# Mutating a minibinder against a MaoC-like domain-containing protein

The target was a MaoC-like domain-containing protein from a Rhodospirillaceae bacterium.

Target sequence: MTNVVNDQAPFSDVIHFEDFALGDHFRYGAYEMKRDEMIAFAEQFDPEPFHLDADAAKAMGWDDLIASGPHVCSAWRRMSKDAFTAADAFVSPGWDAIRWRMPVLVGHILTVTSEVIEARPLKSRPNLGYVEFNNVIRNQHDDITTTMVTKWMIHRRSGD

Starting binder sequence: MSRAERLERRMDPAQRELLEYLRRRQRAVRRERAAALAAGDPAAAHPKGRVIFFLPGLRYELKDPEDHAVADRLFRRWVERRARRARR

Computed backbone of the complex, before any changes:
């Protein structure tokens, strides 16, 4: 099957630094927060009773088990990797300004809006550009659960 | 039948409706931009305020606020259907 139909295949080419512009918005995701995965994460990295035991979470007033904050950030990373899989990425120098604004429960479906808030070439690394995103993570009720700033070094297009 | 068409047949109906909408509007956006470039409009070379929707392996650029609202509504319908299945 040949799938090269320009009006149907939006970004089939490799994504490079020049494909990002200040103020661009990306909307992606649909990541389900599953009970067993939430417990496994908490057992290894964040063993609080309310992340391990639904009755403990209910005793605190929530309807069910709540996700570890770092697990929500990892879900964001999985969603962003899947969305930007065609990008010729180098590495990320970090994440900033993480705010967990409301609990994420078992069964929440997370989605993301990422806005480009900085895009510039790297003078010290001429084949790379720097892109910075403001990310808003929402559940299926459109509630903002988490916000974070993320940073990315991505290869420039050859022959610039 | 193309690979894309086979995938569409297996999709949740709400996801398929979203994909069909995005394809139609992307074609219109591309035609409008090509016409503007041919007419020498410098803004067409440097579009502003783009919104890009990602579905797995695909992305769509939209610029019309009404298209953004429709796409968001269809996207939310799909997400709500997923959430209902997850609550079982």
């Amino acid at each position: 099957m040949t799938n090269v139909v320009n009006d149907q295949a939006p970004f089939s080419d490799v994504i490079h630094f020049e494909d990002f512009a200040l103020g661009d918005h990306f909307r992606y995701g649909a990541y389900e927060m599953k009970r067993d995965e939430m417990i496994a994460f908490a057992e290894q990295f964040d063993p609080e009773p309310f992340h391990l035991d639904a009755d403990a979470a209910k005793a605190m007033g929530w309807d069910d088990l709540i996700a570890s904050g770092p697990h929500v950030c990892s879900a964001w990373r999985r969603m962003s990797k899947d969305a930007f899989t065609a990008a010729d990425a180098f590495v990320s120098p970090g994440w900033d300004a993480i705010r967990w604004r409301m609990p994420v429960l078992v069964g929440h479906i997370l989605t993301v809006t990422s806005e480009v808030i900085e895009a510039r070439p790297l003078k010290s690394r001429p084949n790379l550009g720097y892109v910075e995103f403001n990310n808003v993570i929402r559940n299926q009720h459109d509630d903002i659960t988490t916000t974070m700033v993320t940073k990315w070094m991505i290869h420039r297009r050859s022959g610039d | 039948m193309s690979r894309a068409e086979r995938l569409e047949r297996r999709m949740d109906p709400a996801q398929r409706e979203l994909l069909e909408y995005l394809r139609r509007r992307q074609r219109a956006v591309r035609r409008e931009r090509a016409a503007a470039l041919a007419a020498g409009d410098p803004a067409a070379a440097h579009p502003k305020g783009r919104v890009i929707f990602f579905l797995p392996g695909l992305r769509y650029e939209l610029k019309d606020p009404e298209d953004h609202a429709v796409a968001d509504r269809l996207f939310r319908r799909w997400v709500e259907r997923r959430a209902r299945r997850a609550r079982r």

Every structure and every verdict on binding below came from computation rather than experiment.

## 1. R30H/Y60D

In the starting binder, the first incumbent, R30 on helix 2 hydrogen-bonded to the backbone of target N6 and P10, while Y60 on strand 2 lay against that proline. Versus the incumbent, the mutant was predicted to be the weaker binder and was set aside. No reliable bound arrangement emerged. Histidine may have been too short and aspartate too polar, but their effects could not be separated.

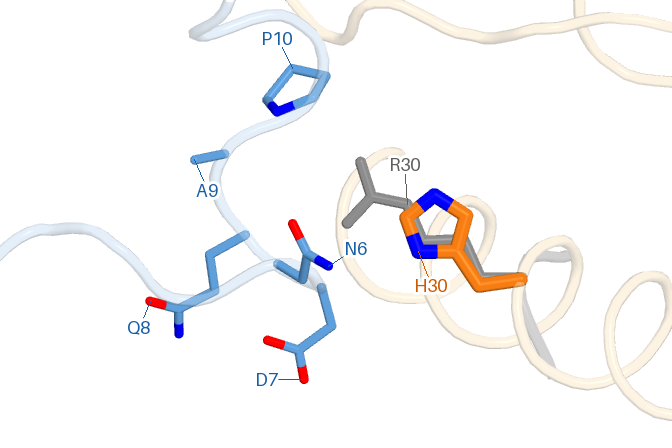
R30H, overlaid on the earlier design's pose near target N6 through P10, with the old side chain gray, the new one orange and target residues blue. The close-ups each come from a single predicted structure, whose polar contacts are dashed; a bond that most other predictions lack is treated as absent in the text.

## 2. F54E/A83E

Binder F54, on strand 1, nestled among target F26, Y28, A83 and F84 and shared a backbone hydrogen bond with target R27. The binder's own A83, on helix 3, touched target Q140. This mutant was dropped, with worse binding predicted. Its placement was uncertain. Adding charge at these packing sites may have been costly, though neither mutation could be blamed alone.

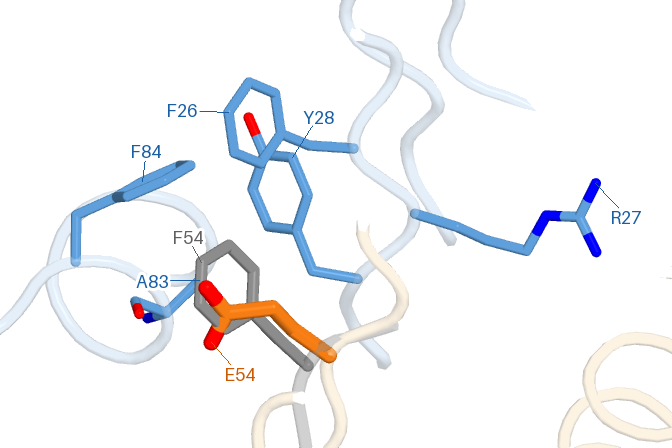
F54E with target F26, R27, Y28, A83 and F84.

## 3. F53Q/R59L

Binder F53, on strand 1, rested against target R27, and R59, on strand 2, against target F11 and I15. Benchmarked against the incumbent, the mutant ranked lower for predicted binding and was discarded. It could not be placed with confidence, leaving no contacts to explain the loss.

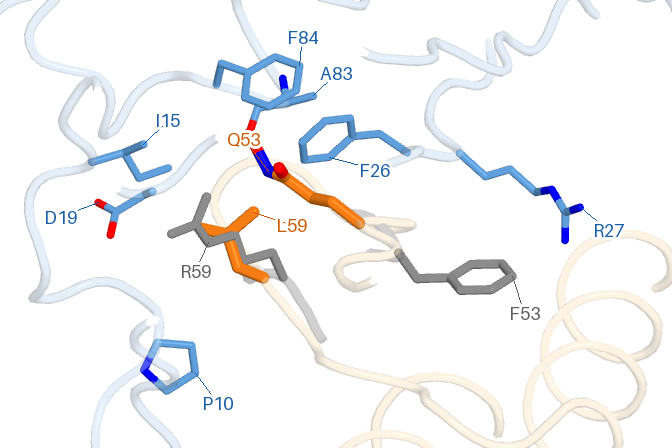
F53Q and R59L with target residues including P10, I15, F26 and R27.

## 4. R82L

Binder R82, on helix 3, touched target A30 and hydrogen-bonded to its backbone. Versus the incumbent, R82L was predicted to be the stronger binder, and it took over.

Leucine settled against target I109, and binder W78 gained contact with target G29. Binder R23, L58 and R76 lost their respective contacts with target Q8, P10 and D142. A better nonpolar fit along helix 3 plausibly outweighed these losses, since leucine can cover an isoleucine without drawing a charged group out of water.

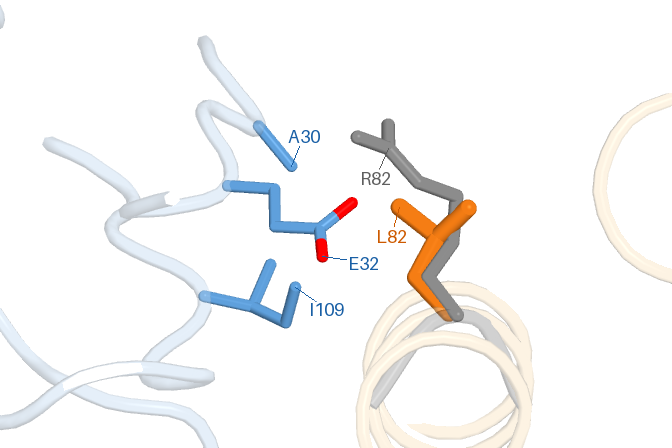
R82L with target A30, E32 and I109.

## 5. I52R

Binder I52, on strand 1, made backbone hydrogen bonds with target H25 and R27 and leaned on target F26. The mutant was one to drop, as its computed binding was worse. No dependable complex was found. A long, charged side chain probably suited the aromatic surface less well than isoleucine, whose branched shape also favors strands.

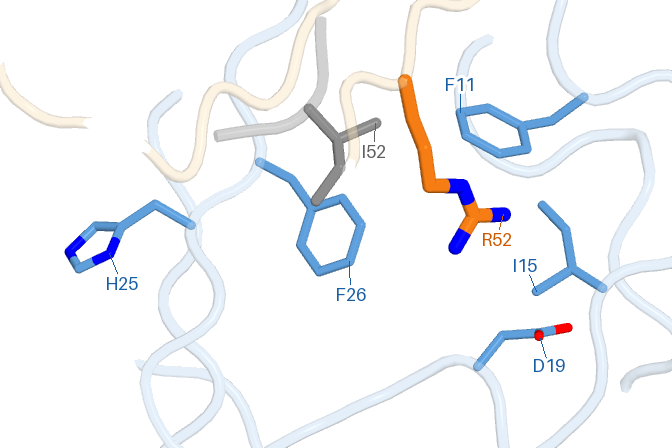
I52R, overlaid on the earlier design's pose, with target F11, I15, D19, H25 and F26.

## 6. F75E

Binder F75, on helix 3, sat against target T111. Benchmarked against the incumbent, F75E ranked lower for modelled binding and was not kept. Its position on the target was unresolved. One possibility is that glutamate gave up the ring's broad packing surface while bringing a charge that was expensive to bury.

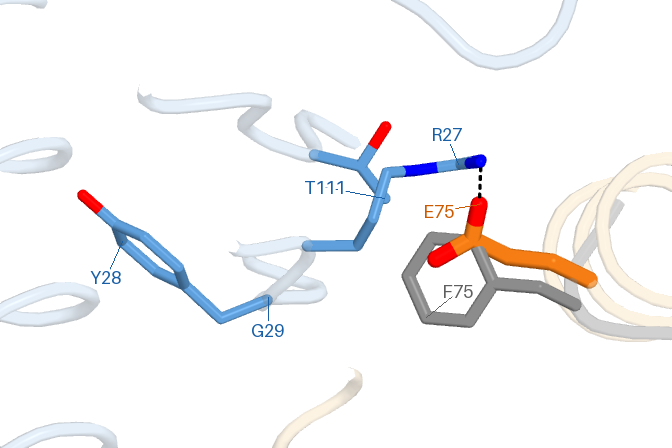
F75E with target R27, Y28, G29 and T111.

## 7. E20S

Binder E20, on helix 2, had no lasting contact with the target. Versus the incumbent, E20S was predicted to be about as good a binder, so the incumbent stayed. Serine made no consistent contact either, suggesting that this position contributed little to the interface.

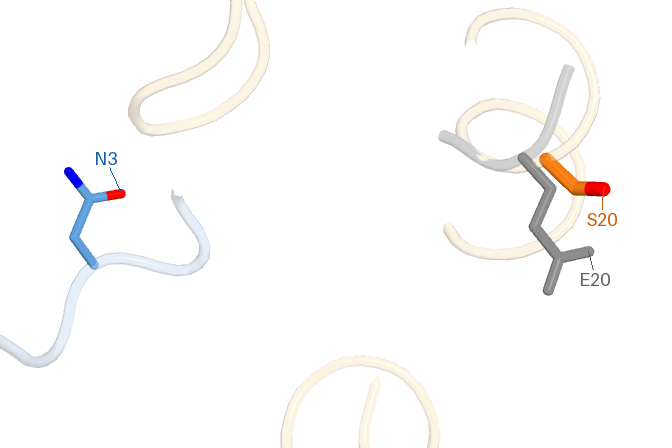
E20S with target N3.

## 8. V79Y

Binder V79, on helix 3, fitted against target I109 and Q140. This mutant was dropped, with far worse binding predicted. It yielded no trustworthy bound structure. Crowding was a likely cause, because a tyrosine ring in a space suited to valine could hold the helix away from the target.

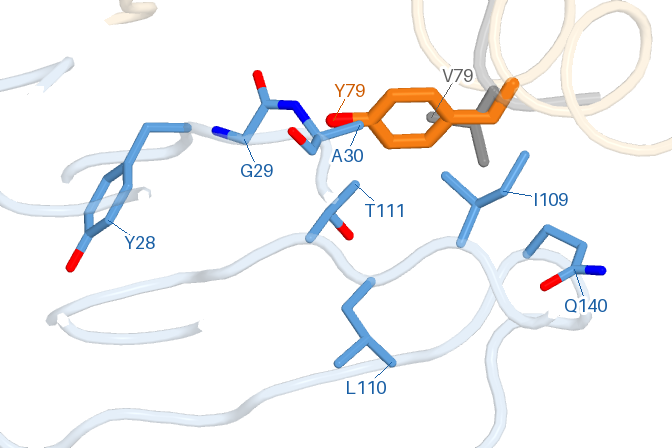
V79Y with target residues including Y28, I109, T111 and Q140.

## 9. A4K/F75R

Binder A4, on helix 1, had no regular partner on the target, while F75 touched target T111. Benchmarked against the incumbent, the mutant ranked about equally for predicted binding and was not adopted.

The binder shifted, and K4 formed a salt bridge with target D7. R75 lay against target R27 and T111 and hydrogen-bonded to the backbone of target Y28, while binder W78 lost target G29. The new bonds may have been offset by that loss and by repulsion between the neighboring arginines.

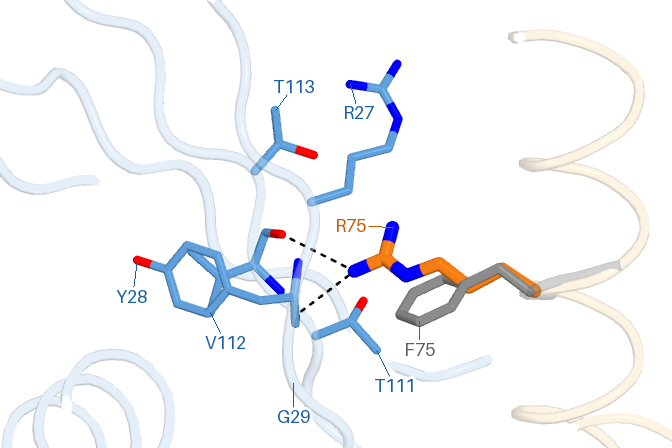
F75R with target R27 through G29 and T111 through T113.

## 10. R6E

Binder R6, on helix 1, made no persistent target contact. The prediction for R6E was no real gain or loss, and it was left behind. Glutamate also stayed unengaged, although binder L58 regained target P10. The charge reversal was probably too remote to matter.

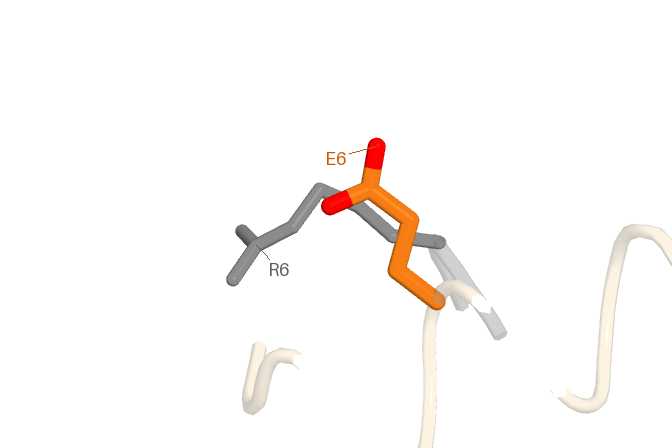
R6E, with no target residue near enough to draw.

## 11. L58K/D72E

In the incumbent, L58 on strand 2 had no stable target contact, and D72 on helix 3 formed a salt bridge with target R27. Benchmarked against that design, the mutant ranked higher for predicted binding, and both mutations joined R82L.

K58 found no steady partner, E72 kept the salt bridge, and binder R76 recovered its contact with target D142. Glutamate's extra methylene may have let the same charge meet the arginine more comfortably, although this pair alone could not show which mutation helped.

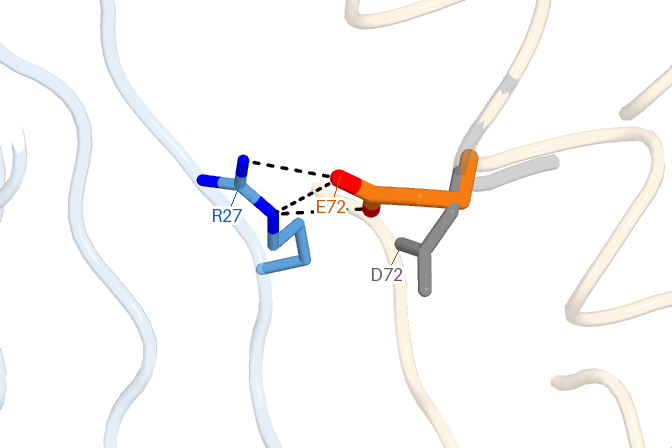
D72E with target R27.

## 12. Q26S/F53R

Binder Q26, on helix 2, lacked a consistent target contact, and F53 lay against target R27. Versus the incumbent, the mutant was expected to bind about equally well and was not carried forward.

R53 still touched target R27 despite their like charges. The binder moved, and its G57 gained a backbone hydrogen bond with target D82, while its I52, F75 and R76 lost packing against target D24, Y28 and D142, respectively. Gains and losses may have cancelled.

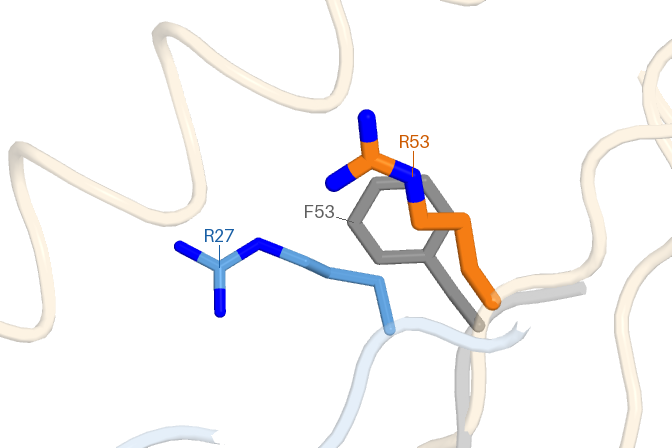
F53R with target R27.

## 13. Q26N/R59G

Binder Q26 again started without a steady partner, while R59 rested on target I15. This mutant was a keeper, predicted to bind better, and became the incumbent.

N26 remained unengaged, and G59 only grazed target F11. The binder shifted, however, and its loop residues G49 and G57 gained backbone hydrogen bonds with target L22 and D82, respectively. Binder F54 lost target Y28, and V79 lost target T111. Removing the bulky arginine may have let the backbones pair more extensively, but neither mutation was tested alone.

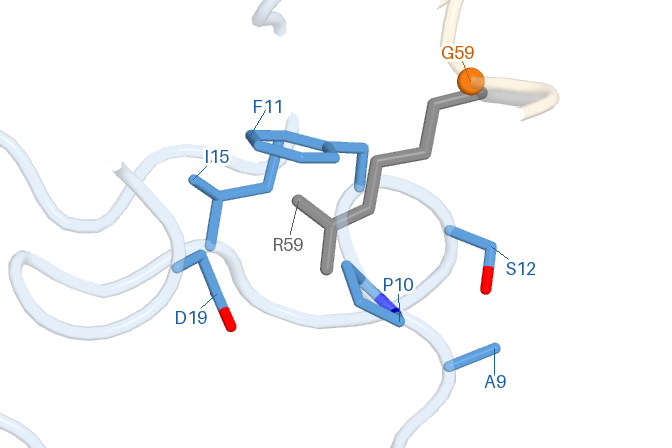
R59G with target A9 through S12, I15 and D19.

## 14. I52R

Binder I52 now touched target F11, D24 and F26, and still paired with the backbone of target H25 and R27. Benchmarked against this incumbent, I52R ranked lower for computed binding and was rejected.

Arginine kept the pairing and the F26 contact, adding a salt bridge to target D24 and a hydrogen bond to the backbone of target D19. But binder G49 lost its bond to target L22, and R50 its packing against target D24. R52 may have competed with R50 and unsettled the loop, so a new salt bridge need not be a net gain.

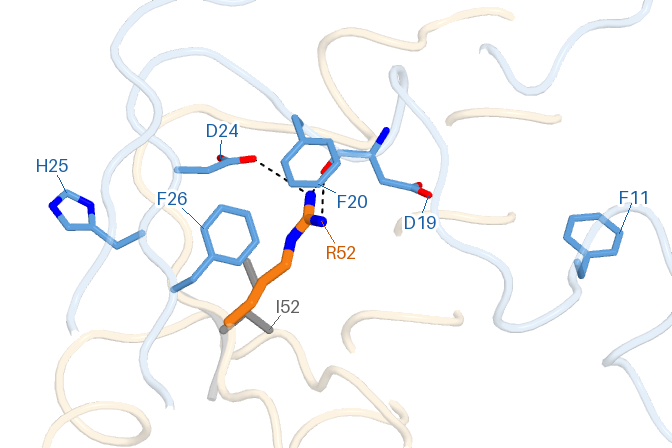
I52R with target F11, D19, F20, D24, H25 and F26.

## 15. E72D

Binder E72 formed a salt bridge with target R27, and this mutation restored the starting aspartate. Versus the incumbent, E72D was predicted to be the weaker binder, so glutamate stayed.

The salt bridge survived, so the contacts alone did not explain the difference. The reversal did isolate a preference for glutamate in this background, perhaps because its longer reach allowed better geometry.

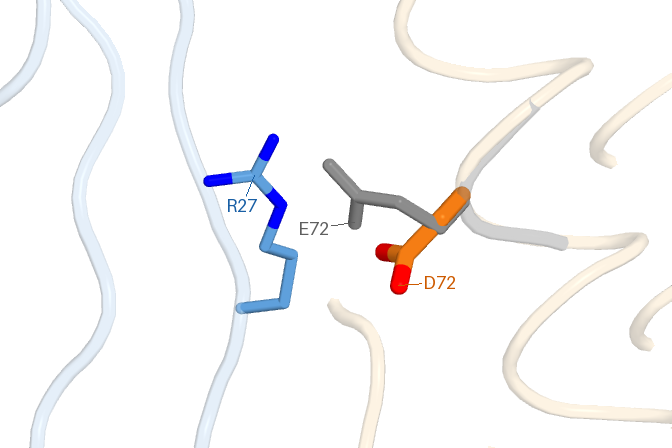
E72D with target R27.

## 16. E80R

Binder E80, on helix 3, had no sustained target contact. E80R brought no appreciable gain or loss in predicted binding, and the incumbent stood.

Arginine just brushed target Q140. As the binder shifted, V79 regained target T111, but I52 lost target D24, and G49 and G57 lost their backbone bonds to the target. The contacts did not readily explain the even result.

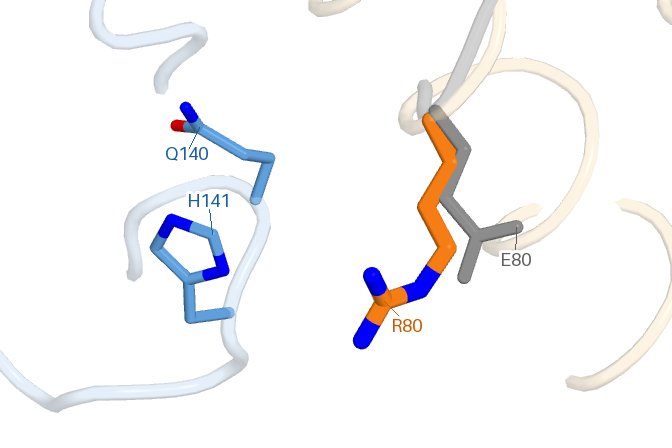
E80R with target Q140 and H141.

## 17. F75D/A86Y

On binder helix 3, F75 now lay against target R27, Y28 and T111, and A86 against target E32 and G107. The mutant was dropped, as it was expected to bind far worse. No credible placement emerged. Aspartate may have shared glutamate's difficulty at position 75, and tyrosine may have crowded the helix end, but their contributions were unknown.

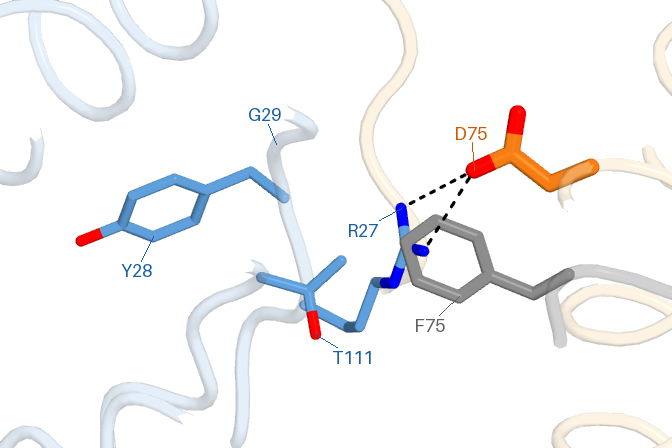
F75D with target R27, Y28, G29 and T111.

## 18. F54E

Binder F54 touched target F11, F26, A83 and F84 and paired with the backbone of target R27. Benchmarked against the incumbent, F54E ranked about equally for predicted binding and was not retained.

Glutamate lost target F11 but kept the other contacts, perhaps packing through its methylene groups. The ring thus seemed dispensable here. The earlier F54E/A83E result could have reflected A83E, the combination or the different background.

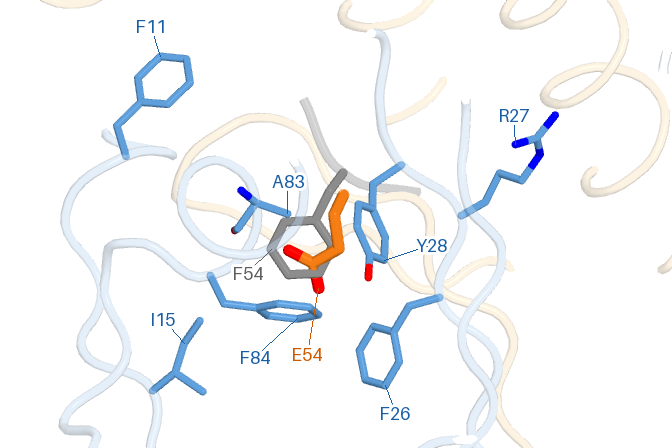
F54E with target residues including F11, F26, R27, A83 and F84.

## The final design

The best design overall was mutant 13, carrying Q26N/L58K/R59G/D72E/R82L. It ranked far above the start for predicted binding, and its interface was modelled with confidence.

Final binder sequence: MSRAERLERRMDPAQRELLEYLRRRNRAVRRERAAALAAGDPAAAHPKGRVIFFLPGKGYELKDPEDHAVAERLFRRWVERLARRARR

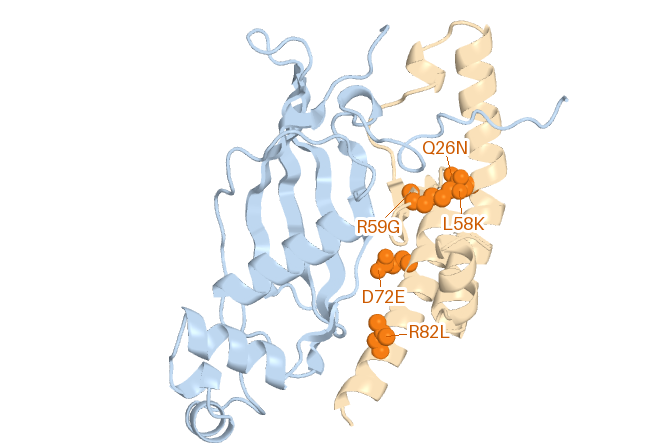
The final complex, with the target pale blue, the binder pale orange and side chains that differ from the start as orange spheres.

## What this target wants from a binder

The predictions favored backbone pairing, with binder R50, I52 and F54 running along target H25 and R27, flanked by bonds from binder G49 and G57 to target L22 and D82. R50 also formed a salt bridge with target D24. Nonpolar isoleucine suited position 52, whereas position 54 tolerated glutamate in the final background. Glycine at 59 was favored together with asparagine at 26.

On helix 3, they favored glutamate over aspartate at 72, opposite target R27, along with compact valine at 79 and nonpolar leucine at 82 against target I109. Position 75 accepted phenylalanine or, alongside A4K, arginine, both large enough to pack against target T111. Binder W78, A83 and A86 completed that face.

The changes to avoid, by these predictions, were arginine at 52, an acidic residue at 75 and a bulky ring at 79. Single mutations at 6, 20 and 80, away from the interface or at its edge, offered no predicted benefit.